# Fitting a nanobody to a protein adenylyltransferase

A glutamate on one helix of the target, a protein adenylyltransferase, does double duty: it touches a histidine of the starting nanobody and shares a backbone hydrogen bond with the leucine next door. The site also takes in the target's N-terminal loop and the helix that follows it.

Target sequence: MQTARVRTLEDVQKILRAHRKELSEKYGVKRIGVFGSYSRNEQRPDSDVDILVEFKQPVGLIEFIRLQKYLEELLGVRVDLVTKGALKRRIRERILKEVKYV

Starting binder: EVQLVESGGGLVQPGGSLRLSCAASGFPSPPYPLIGWVRRAPGKGEELVARIIPILDSTYYADSVKGRFTISADISKNTAYLQMNSLRVEDTAVYYCARSPHLTDDPRLFDIWGQGTLVTVSS

Computed backbone of the complex, before any changes:
């Protein structure tokens, strides 16, 4: 049974902070934050981690999927990775207010 | 290059105790947050005995060792420990220290391995 995983917002933040250099240099990440249930401390054991990412320059689909898989391995849980532009207009303002950047 | 060196193995009677140590020669980049002990008995596969993720205060123990073994880490000495109490003949194995850059309980995905230390439990 897989037990090596993040469980809280604080866990996610600690891991992302420790890997900030690789995220920036290898994956082109400018800014990265957590939203959704983890940001509100409402996560269940089966919850995905919702992550909002901003890139230094636009990336293609392959690079985006590679980052998503990297984050899943790094955090030990499934990740729902989105960019600001992929957020629907009606929910964008709400998500940007709740997001916890690292 | 980061190297792991295990110590503390040996011959002990059933019911006895041993403390294994795993000293690391440096710090990997990117960080390797997971430190584990994996054992291999003759004719058997690898078993993850225990692992610790110090940054998350997270531990795991195999059911076969729960209540008898305790994993800990001393970050200042770059060393992890496995305290093994109430040892049984079936605990006889070579014990390996290993580290992983990713959070996983699958020892096949561990990246840096020590040479192993033999623990023999026999009357």
């Amino acid at each position: 049974m897989q037990t090596a995983r993040v469980r809280t917002l604080e866990d996610v933040q600690k891991i992302l902070r420790a890997h900030r250099k690789e995220l920036s240099e290898k994956y082109g990440v400018k800014r990265i934050g957590v939203f959704g249930s983890y940001s509100r401390n409402e996560q269940r054991p089966d919850s995905d981690v919702d992550i909002l990412v901003e890139f230094k320059q636009p990336v293609g689909l392959i690079e985006f999927i590679r980052l998503q898989k990297y984050l899943e391995e790094l955090l030990g849980v499934r990740v729902d990775l989105v960019t600001k532009g992929a957020l629907k207009r009606r929910i964008r303002e709400r998500i940007l207010k709740e997001v916890k950047y690292v | 290059e980061v190297q792991l060196v295990e110590s503390g193995g040996g011959l002990v009677q059933p019911g006895g105790s041993l403390r294994l140590s795993c000293a690391a020669s440096g710090f990997p980049s990117p960080p390797y947050p997971l430190i584990g002990w994996v054992r291999r008995a003759p004719g058997k596969g690898e078993e993850l005995v225990a692992r610790i993720i110090p940054i998350l205060d997270s531990t795991y123990y195999a059911d076969s060792v729960k209540g008898r073994f305790t994993i800990s880490a001393d970050i200042s000495k770059n060393t992890a420990y496995l305290q093994m109490n109430s040892l049984r003949v079936e605990d006889t194995a070579v014990y390996y220290c290993a580290r992983s850059p990713h959070l996983t309980d699958d020892p096949r995905l561990f990246d840096i391995w020590g040479q192993g230390t033999l623990v023999t439990v026999s009357s």

Every complex described here is a computed model, and every outcome is a prediction rather than a measurement. Each step makes one or more replacements in the current lead, the best binder so far.

## Step 1: D105G

True or false: D105G would favor binding to the target?

Prediction: False; it would strongly disfavor binding.

In the binder's CDR3, D105 lies against target Q2 and T3 and hydrogen-bonds along the stretch from Q2 to A4. With glycine, no reliable complex emerges. The aspartate probably secures this loop by satisfying its exposed polar groups, which glycine has no side chain to reach.

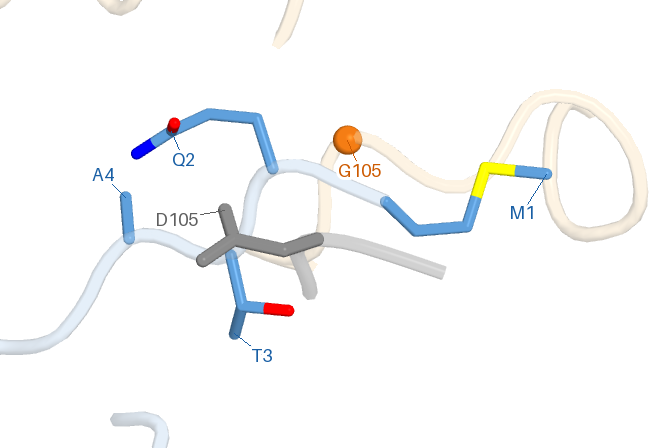
D105G beside target Q2, T3 and A4, with the old side chain gray, the new residue orange and the target's residues blue. In every panel, a dashed line is a polar contact in that particular model; the discussion ignores those that don't recur across predictions.

## Step 2: L103W

How does L103W alter the interaction with the target?

Prediction: The interaction is greatly diminished.

L103, in CDR3, nestles among target A4, R5, L74 and L75 while its backbone bonds to that of E73. The tryptophan variant cannot be placed with confidence, perhaps because its large ring suits this niche poorly.

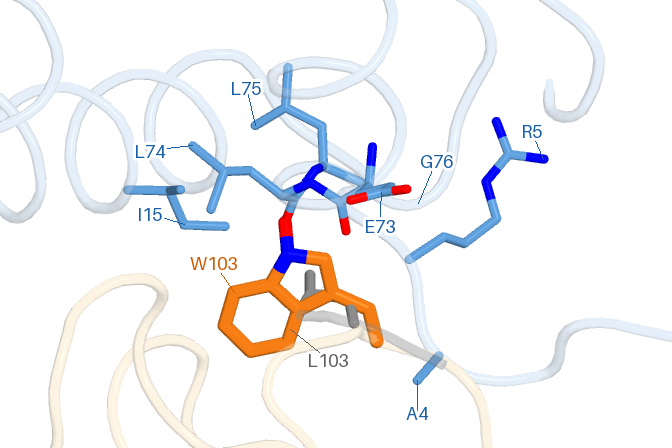
L103W among target A4, R5, E73, L74 and L75.

## Step 3: L56H and T104S

Weaker or stronger: the binder with L56H and T104S?

Prediction: Much weaker.

L56, in CDR2, rests on target D11 and I15, whereas the binder's T104 only grazes target Q2 and A4. The variant finds no convincing position. Putting polar histidine against isoleucine is a plausible cause, but the replacements are not tested separately.

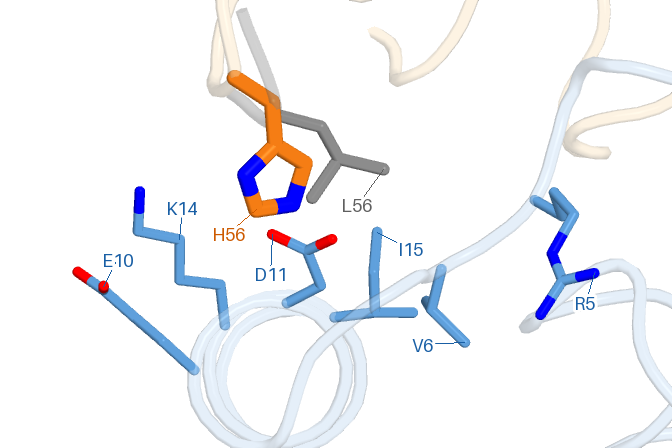
L56H laid onto the earlier pose, near target D11, K14 and I15.

## Step 4: I55W

Is the I55W variant a weaker or stronger partner for the target?

Prediction: Far weaker, it appears.

I55, also in CDR2, leans on target K14 and hydrogen-bonds to it through the binder's backbone. Tryptophan leaves the binding arrangement uncertain, suggesting too much bulk this close to the helix.

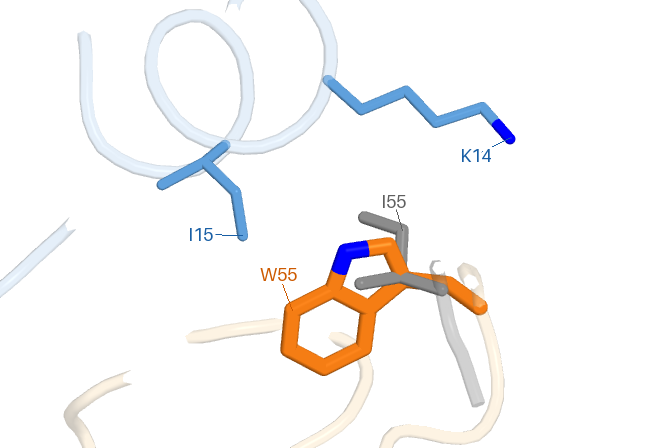
I55W laid onto the earlier pose, near target K14 and I15.

## Step 5: S58Y

Would S58Y make the binder better?

Prediction: Probably, yes.

S58, in CDR2, has no lasting contact with the target. Tyrosine reaches target R7 and D11, lying against both and hydrogen-bonding to D11. Its combination of flat ring and hydroxyl seems to suit this charged patch. Nearby, the binder's L56 gains contact with target K14, while I55 loses its backbone bond to that lysine. This variant becomes the current lead.

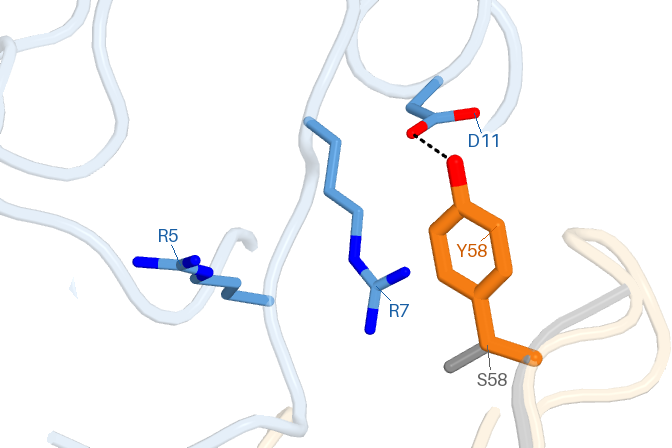
S58Y beside target R5, R7 and D11.

## Step 6: P30T

True or false: relative to the current lead, P30T would favor binding?

Prediction: False; it would disfavor binding.

P30, in CDR1, touches target H19 and E22. Threonine hydrogen-bonds to E22 but lets go of H19. Elsewhere, hydrogen bonds disappear between binder R51 and target T3, and between binder L103 and target Q2. These losses may outweigh the local gain, and proline stays.

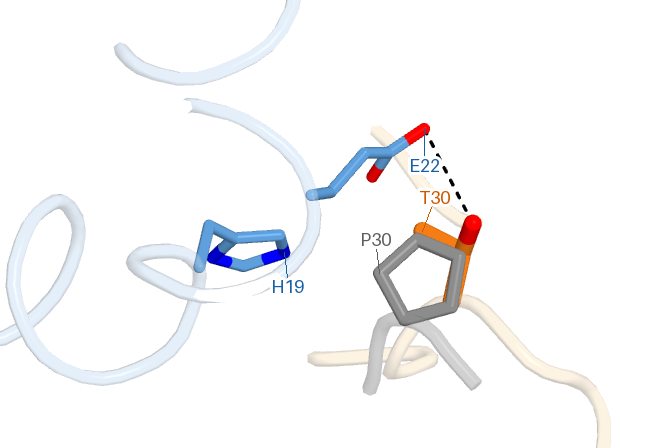
P30T beside target H19 and E22.

## Step 7: Y58W

What does Y58W do to the interaction?

Prediction: It is sharply diminished.

The binder gives up the tyrosine that engages target R7 and D11, and no dependable complex results. Tryptophan is aromatic too, but it is larger and holds its hydrogen-bond donor elsewhere, so it probably cannot reproduce the fit.

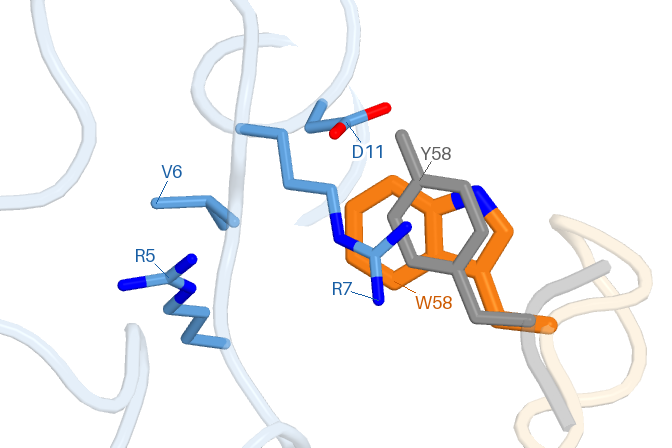
Y58W laid onto the earlier pose, near target R7 and D11.

## Step 8: Y32P and H102K

Weaker or stronger: the binder with Y32P and H102K?

Prediction: Stronger.

Binder position 32, in CDR1, makes no consistent contact before or after. In CDR3, lysine touches target E73 as histidine does, and its more dependable positive charge may suit the glutamate better.

The wider interface shifts as well. Binder R51 bonds to the backbone of target Q2, and binder I55 and Y60 reach target A18 and M1, respectively. Binder P30 loses target E22, and binder P31 loses its contact with target A18 and its bond to H19. Neither replacement can take sole credit, and both enter the current lead.

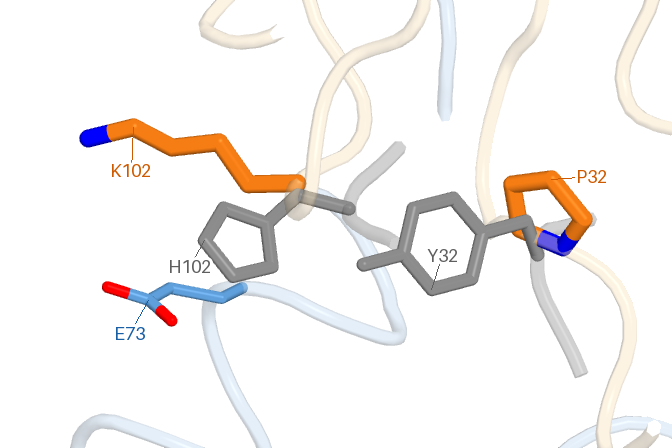
H102K and Y32P, shown with target E73.

## Step 9: L103F

Is the L103F variant a weaker or stronger partner?

Prediction: Much weaker, it appears.

The binder's L103 now touches target G76 as well as A4, R5, L74 and L75. Phenylalanine yields no trustworthy placement. Since both side chains are hydrophobic, size and shape are the likely difficulty.

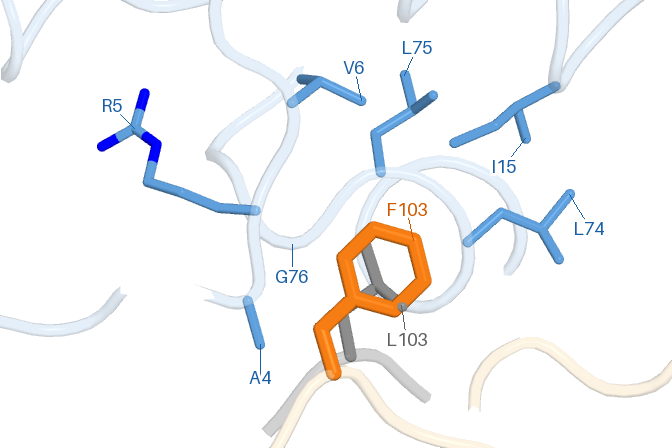
L103F among target A4, R5, L74, L75 and G76.

## Step 10: L56Y

Would L56Y make the binder better?

Prediction: Probably not; it looks far worse.

The binder's L56 fits against target D11, K14 and I15, along one face of a helix. With tyrosine, the model cannot settle on a complex. Together with step 3, this suggests that a ring bearing polar atoms is a poor substitute for leucine here.

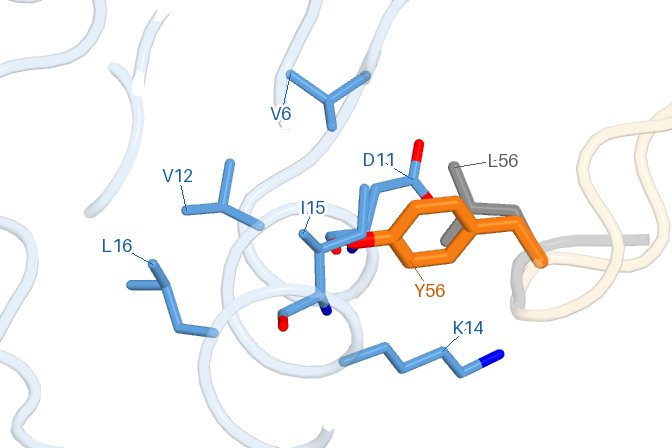
L56Y laid onto the earlier pose, near target D11, K14 and I15.

## Step 11: P30L

True or false: P30L would favor binding?

Prediction: False; binding would be about the same.

The binder's P30 now lies against target A18 and H19. Leucine keeps only H19, and binder Y60 parts from target M1. These contacts at the rim apparently matter little. The current lead is unchanged.

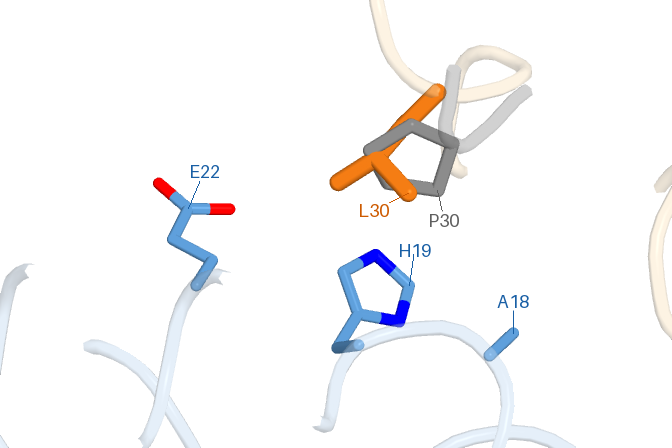
P30L beside target A18, H19 and E22.

## Step 12: K102H and P107Y

How do K102H and P107Y together alter the interaction?

Prediction: The interaction is diminished.

The restored histidine still touches target E73, and binder position 107 has no regular contact as either residue. Binder I55 loses target A18, however, and binder L103 loses target G76. The result fits a preference for lysine opposite the glutamate, although removing the proline could also unsettle CDR3. Neither replacement is kept.

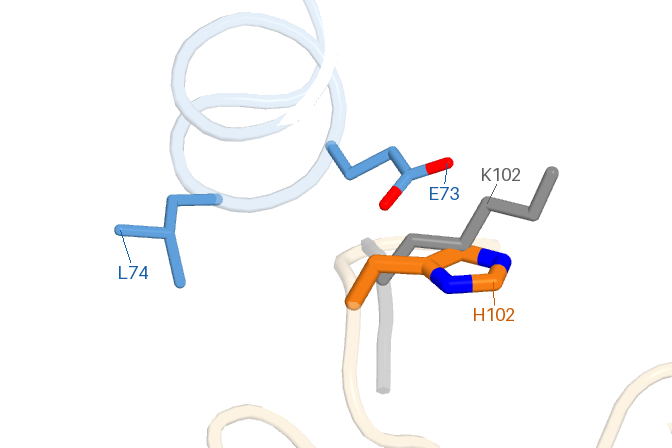
K102H beside target E73 and L74.

## Step 13: I55V

Weaker or stronger: the binder with I55V?

Prediction: Neither, to any clear degree.

Valine touches target K14, I15 and A18 just as isoleucine does, though binder L103 slips from target G76. A slightly smaller branched side chain seems sufficient where tryptophan fares badly. The current lead keeps isoleucine.

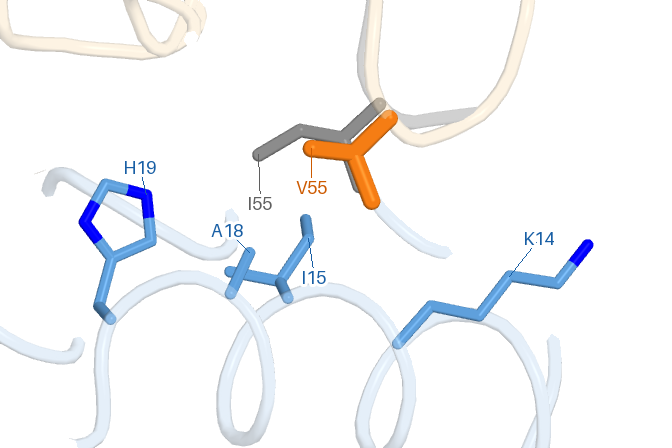
I55V beside target K14, I15 and A18.

## Step 14: R51T and L103F

Is the variant with R51T and L103F a weaker or stronger partner?

Prediction: Far weaker, it appears.

R51, in CDR2, bonds to the backbone of target Q2 and rests on A4, which also borders the binder's L103. Replacing both leaves no credible complex. L103F alone is already very damaging, so the cost of R51T cannot be judged.

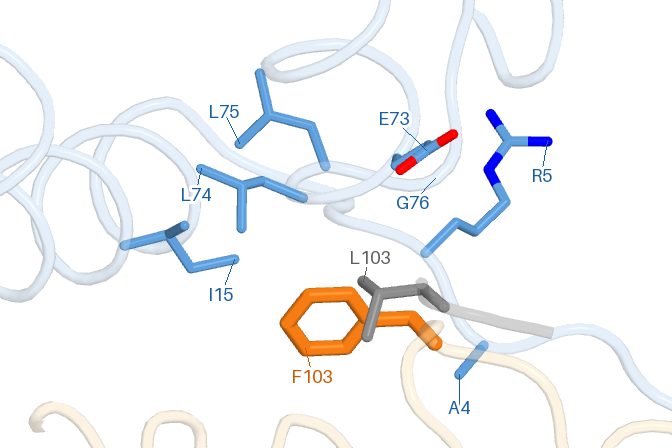
L103F among target A4, R5, E73, L74 and L75.

## Step 15: L103W

Would L103W make the current lead better?

Prediction: Probably not; it looks far worse.

This time tryptophan can be placed. It keeps leucine's neighbors, adds target V6 and I15, and hydrogen-bonds to the backbone of E73 and L74. Yet the backbone-to-backbone bond with E73 is gone, binder R51 loses target Q2 and A4, and binder Y60 loses target M1. The ring seems to fit only at the expense of the surrounding interface, so leucine stays.

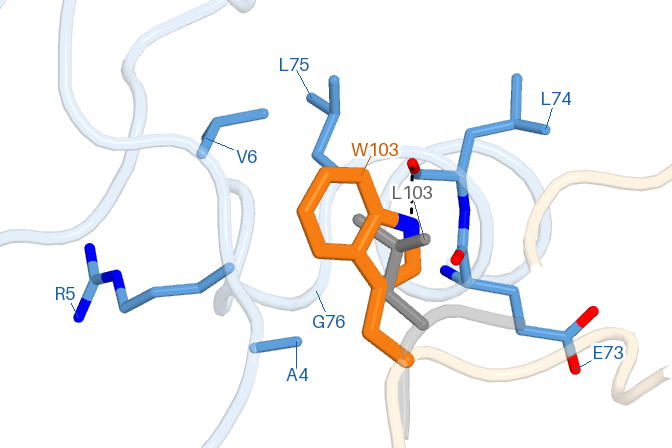
L103W among target A4, V6, E73, L74 and L75.

## Step 16: P33L

True or false: P33L would favor binding?

Prediction: True.

P33, in CDR1, only brushes target L74. Leucine reaches both I15 and L74, bridging hydrophobic residues on separate target helices. Covering this surface probably more than repays the contact that binder I55 loses with target I15. P33L joins the current lead.

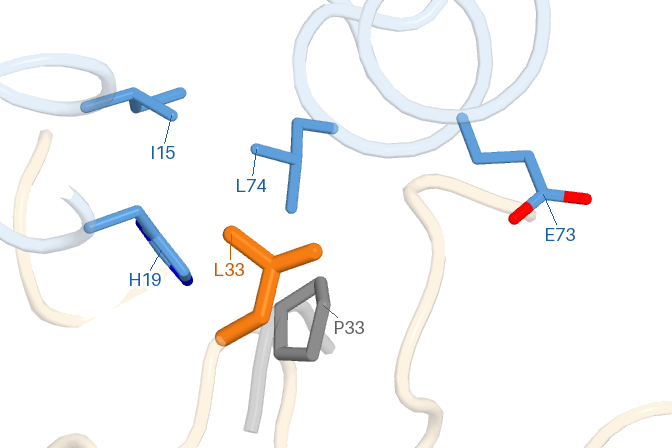
P33L beside target I15, H19, E73 and L74.

## Step 17: P30T and F110Y

How do P30T and F110Y alter the interaction?

Prediction: They leave it essentially unaltered.

By now the binder's P30 has no persistent contact, and threonine merely skims target A18. Binder position 110, in CDR3, has no steady partner either way, while binder D105 gains contact with target T3. The contrast with step 6 may reflect the reduced role of position 30, though F110Y could also contribute. Neither replacement is adopted.

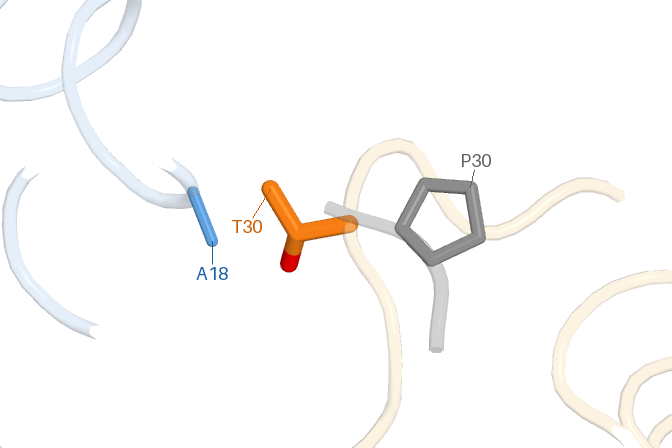
P30T beside target A18.

## Step 18: Y58E

Weaker or stronger: the binder with Y58E?

Prediction: Weaker.

Glutamate forms a salt bridge with target R7 but forfeits tyrosine's packing and its hydrogen bond to target D11. It also brings a negative charge near that aspartate, which may add to the cost. New contacts from binder R51 and D105 to the target's N-terminal loop do not compensate, and tyrosine stays.

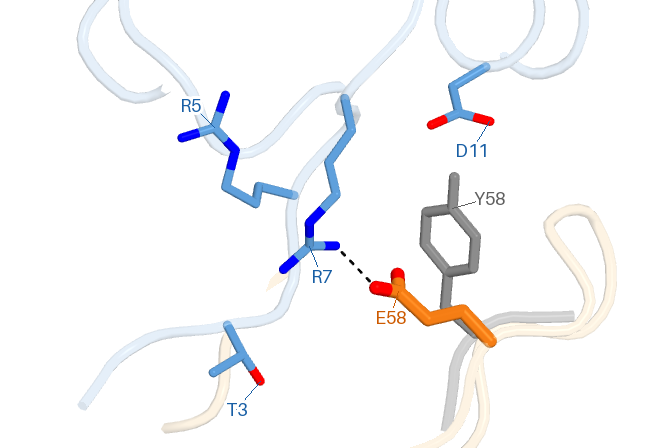
Y58E beside target R7 and D11.

## What this target wants from a binder

The best design comes from step 16 and carries Y32P, P33L, S58Y and H102K. It is predicted to bind far better than the starting nanobody, and its interface is modelled with confidence.

Final binder: EVQLVESGGGLVQPGGSLRLSCAASGFPSPPPLLIGWVRRAPGKGEELVARIIPILDYTYYADSVKGRFTISADISKNTAYLQMNSLRVEDTAVYYCARSPKLTDDPRLFDIWGQGTLVTVSS

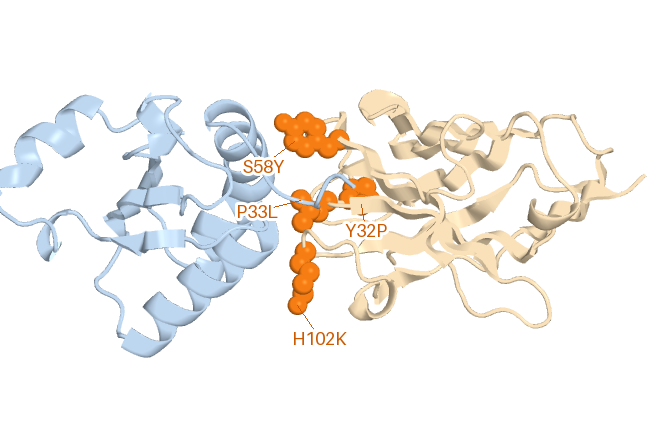
The whole final complex, with the target pale blue, the binder pale orange and the side chains that differ from the start as orange spheres.

The predictions favor a center of medium-sized aliphatic side chains. Binder L103 fills the niche between target A4 and R5 on one side and L74 through G76 on the other, with its backbone bonded to E73. Binder L33 bridges target I15 and L74. Binder L56 and I55 cover the target helix from D11 to A18, and valine serves about as well at 55.

Around this center, the predictions favor well-matched polar groups. Binder Y58 meets target R7 and D11, and binder D105 bonds to the backbone of target A4. Binder K102 ends up in a salt bridge with target E73, although its benefit is never isolated. Binder R51 and I53 also touch the target's N-terminal loop, but their individual worth is untested.

The replacements predicted to be most harmful are large aromatic rings at binder positions 55, 56 and 103, tryptophan at 58, and glycine at 105. Glutamate at 58 is also best avoided, and no replacement tried at 30 helps. Overall, the models favor reaching unused target surface from positions that make little contact, while preserving the shapes that already fit.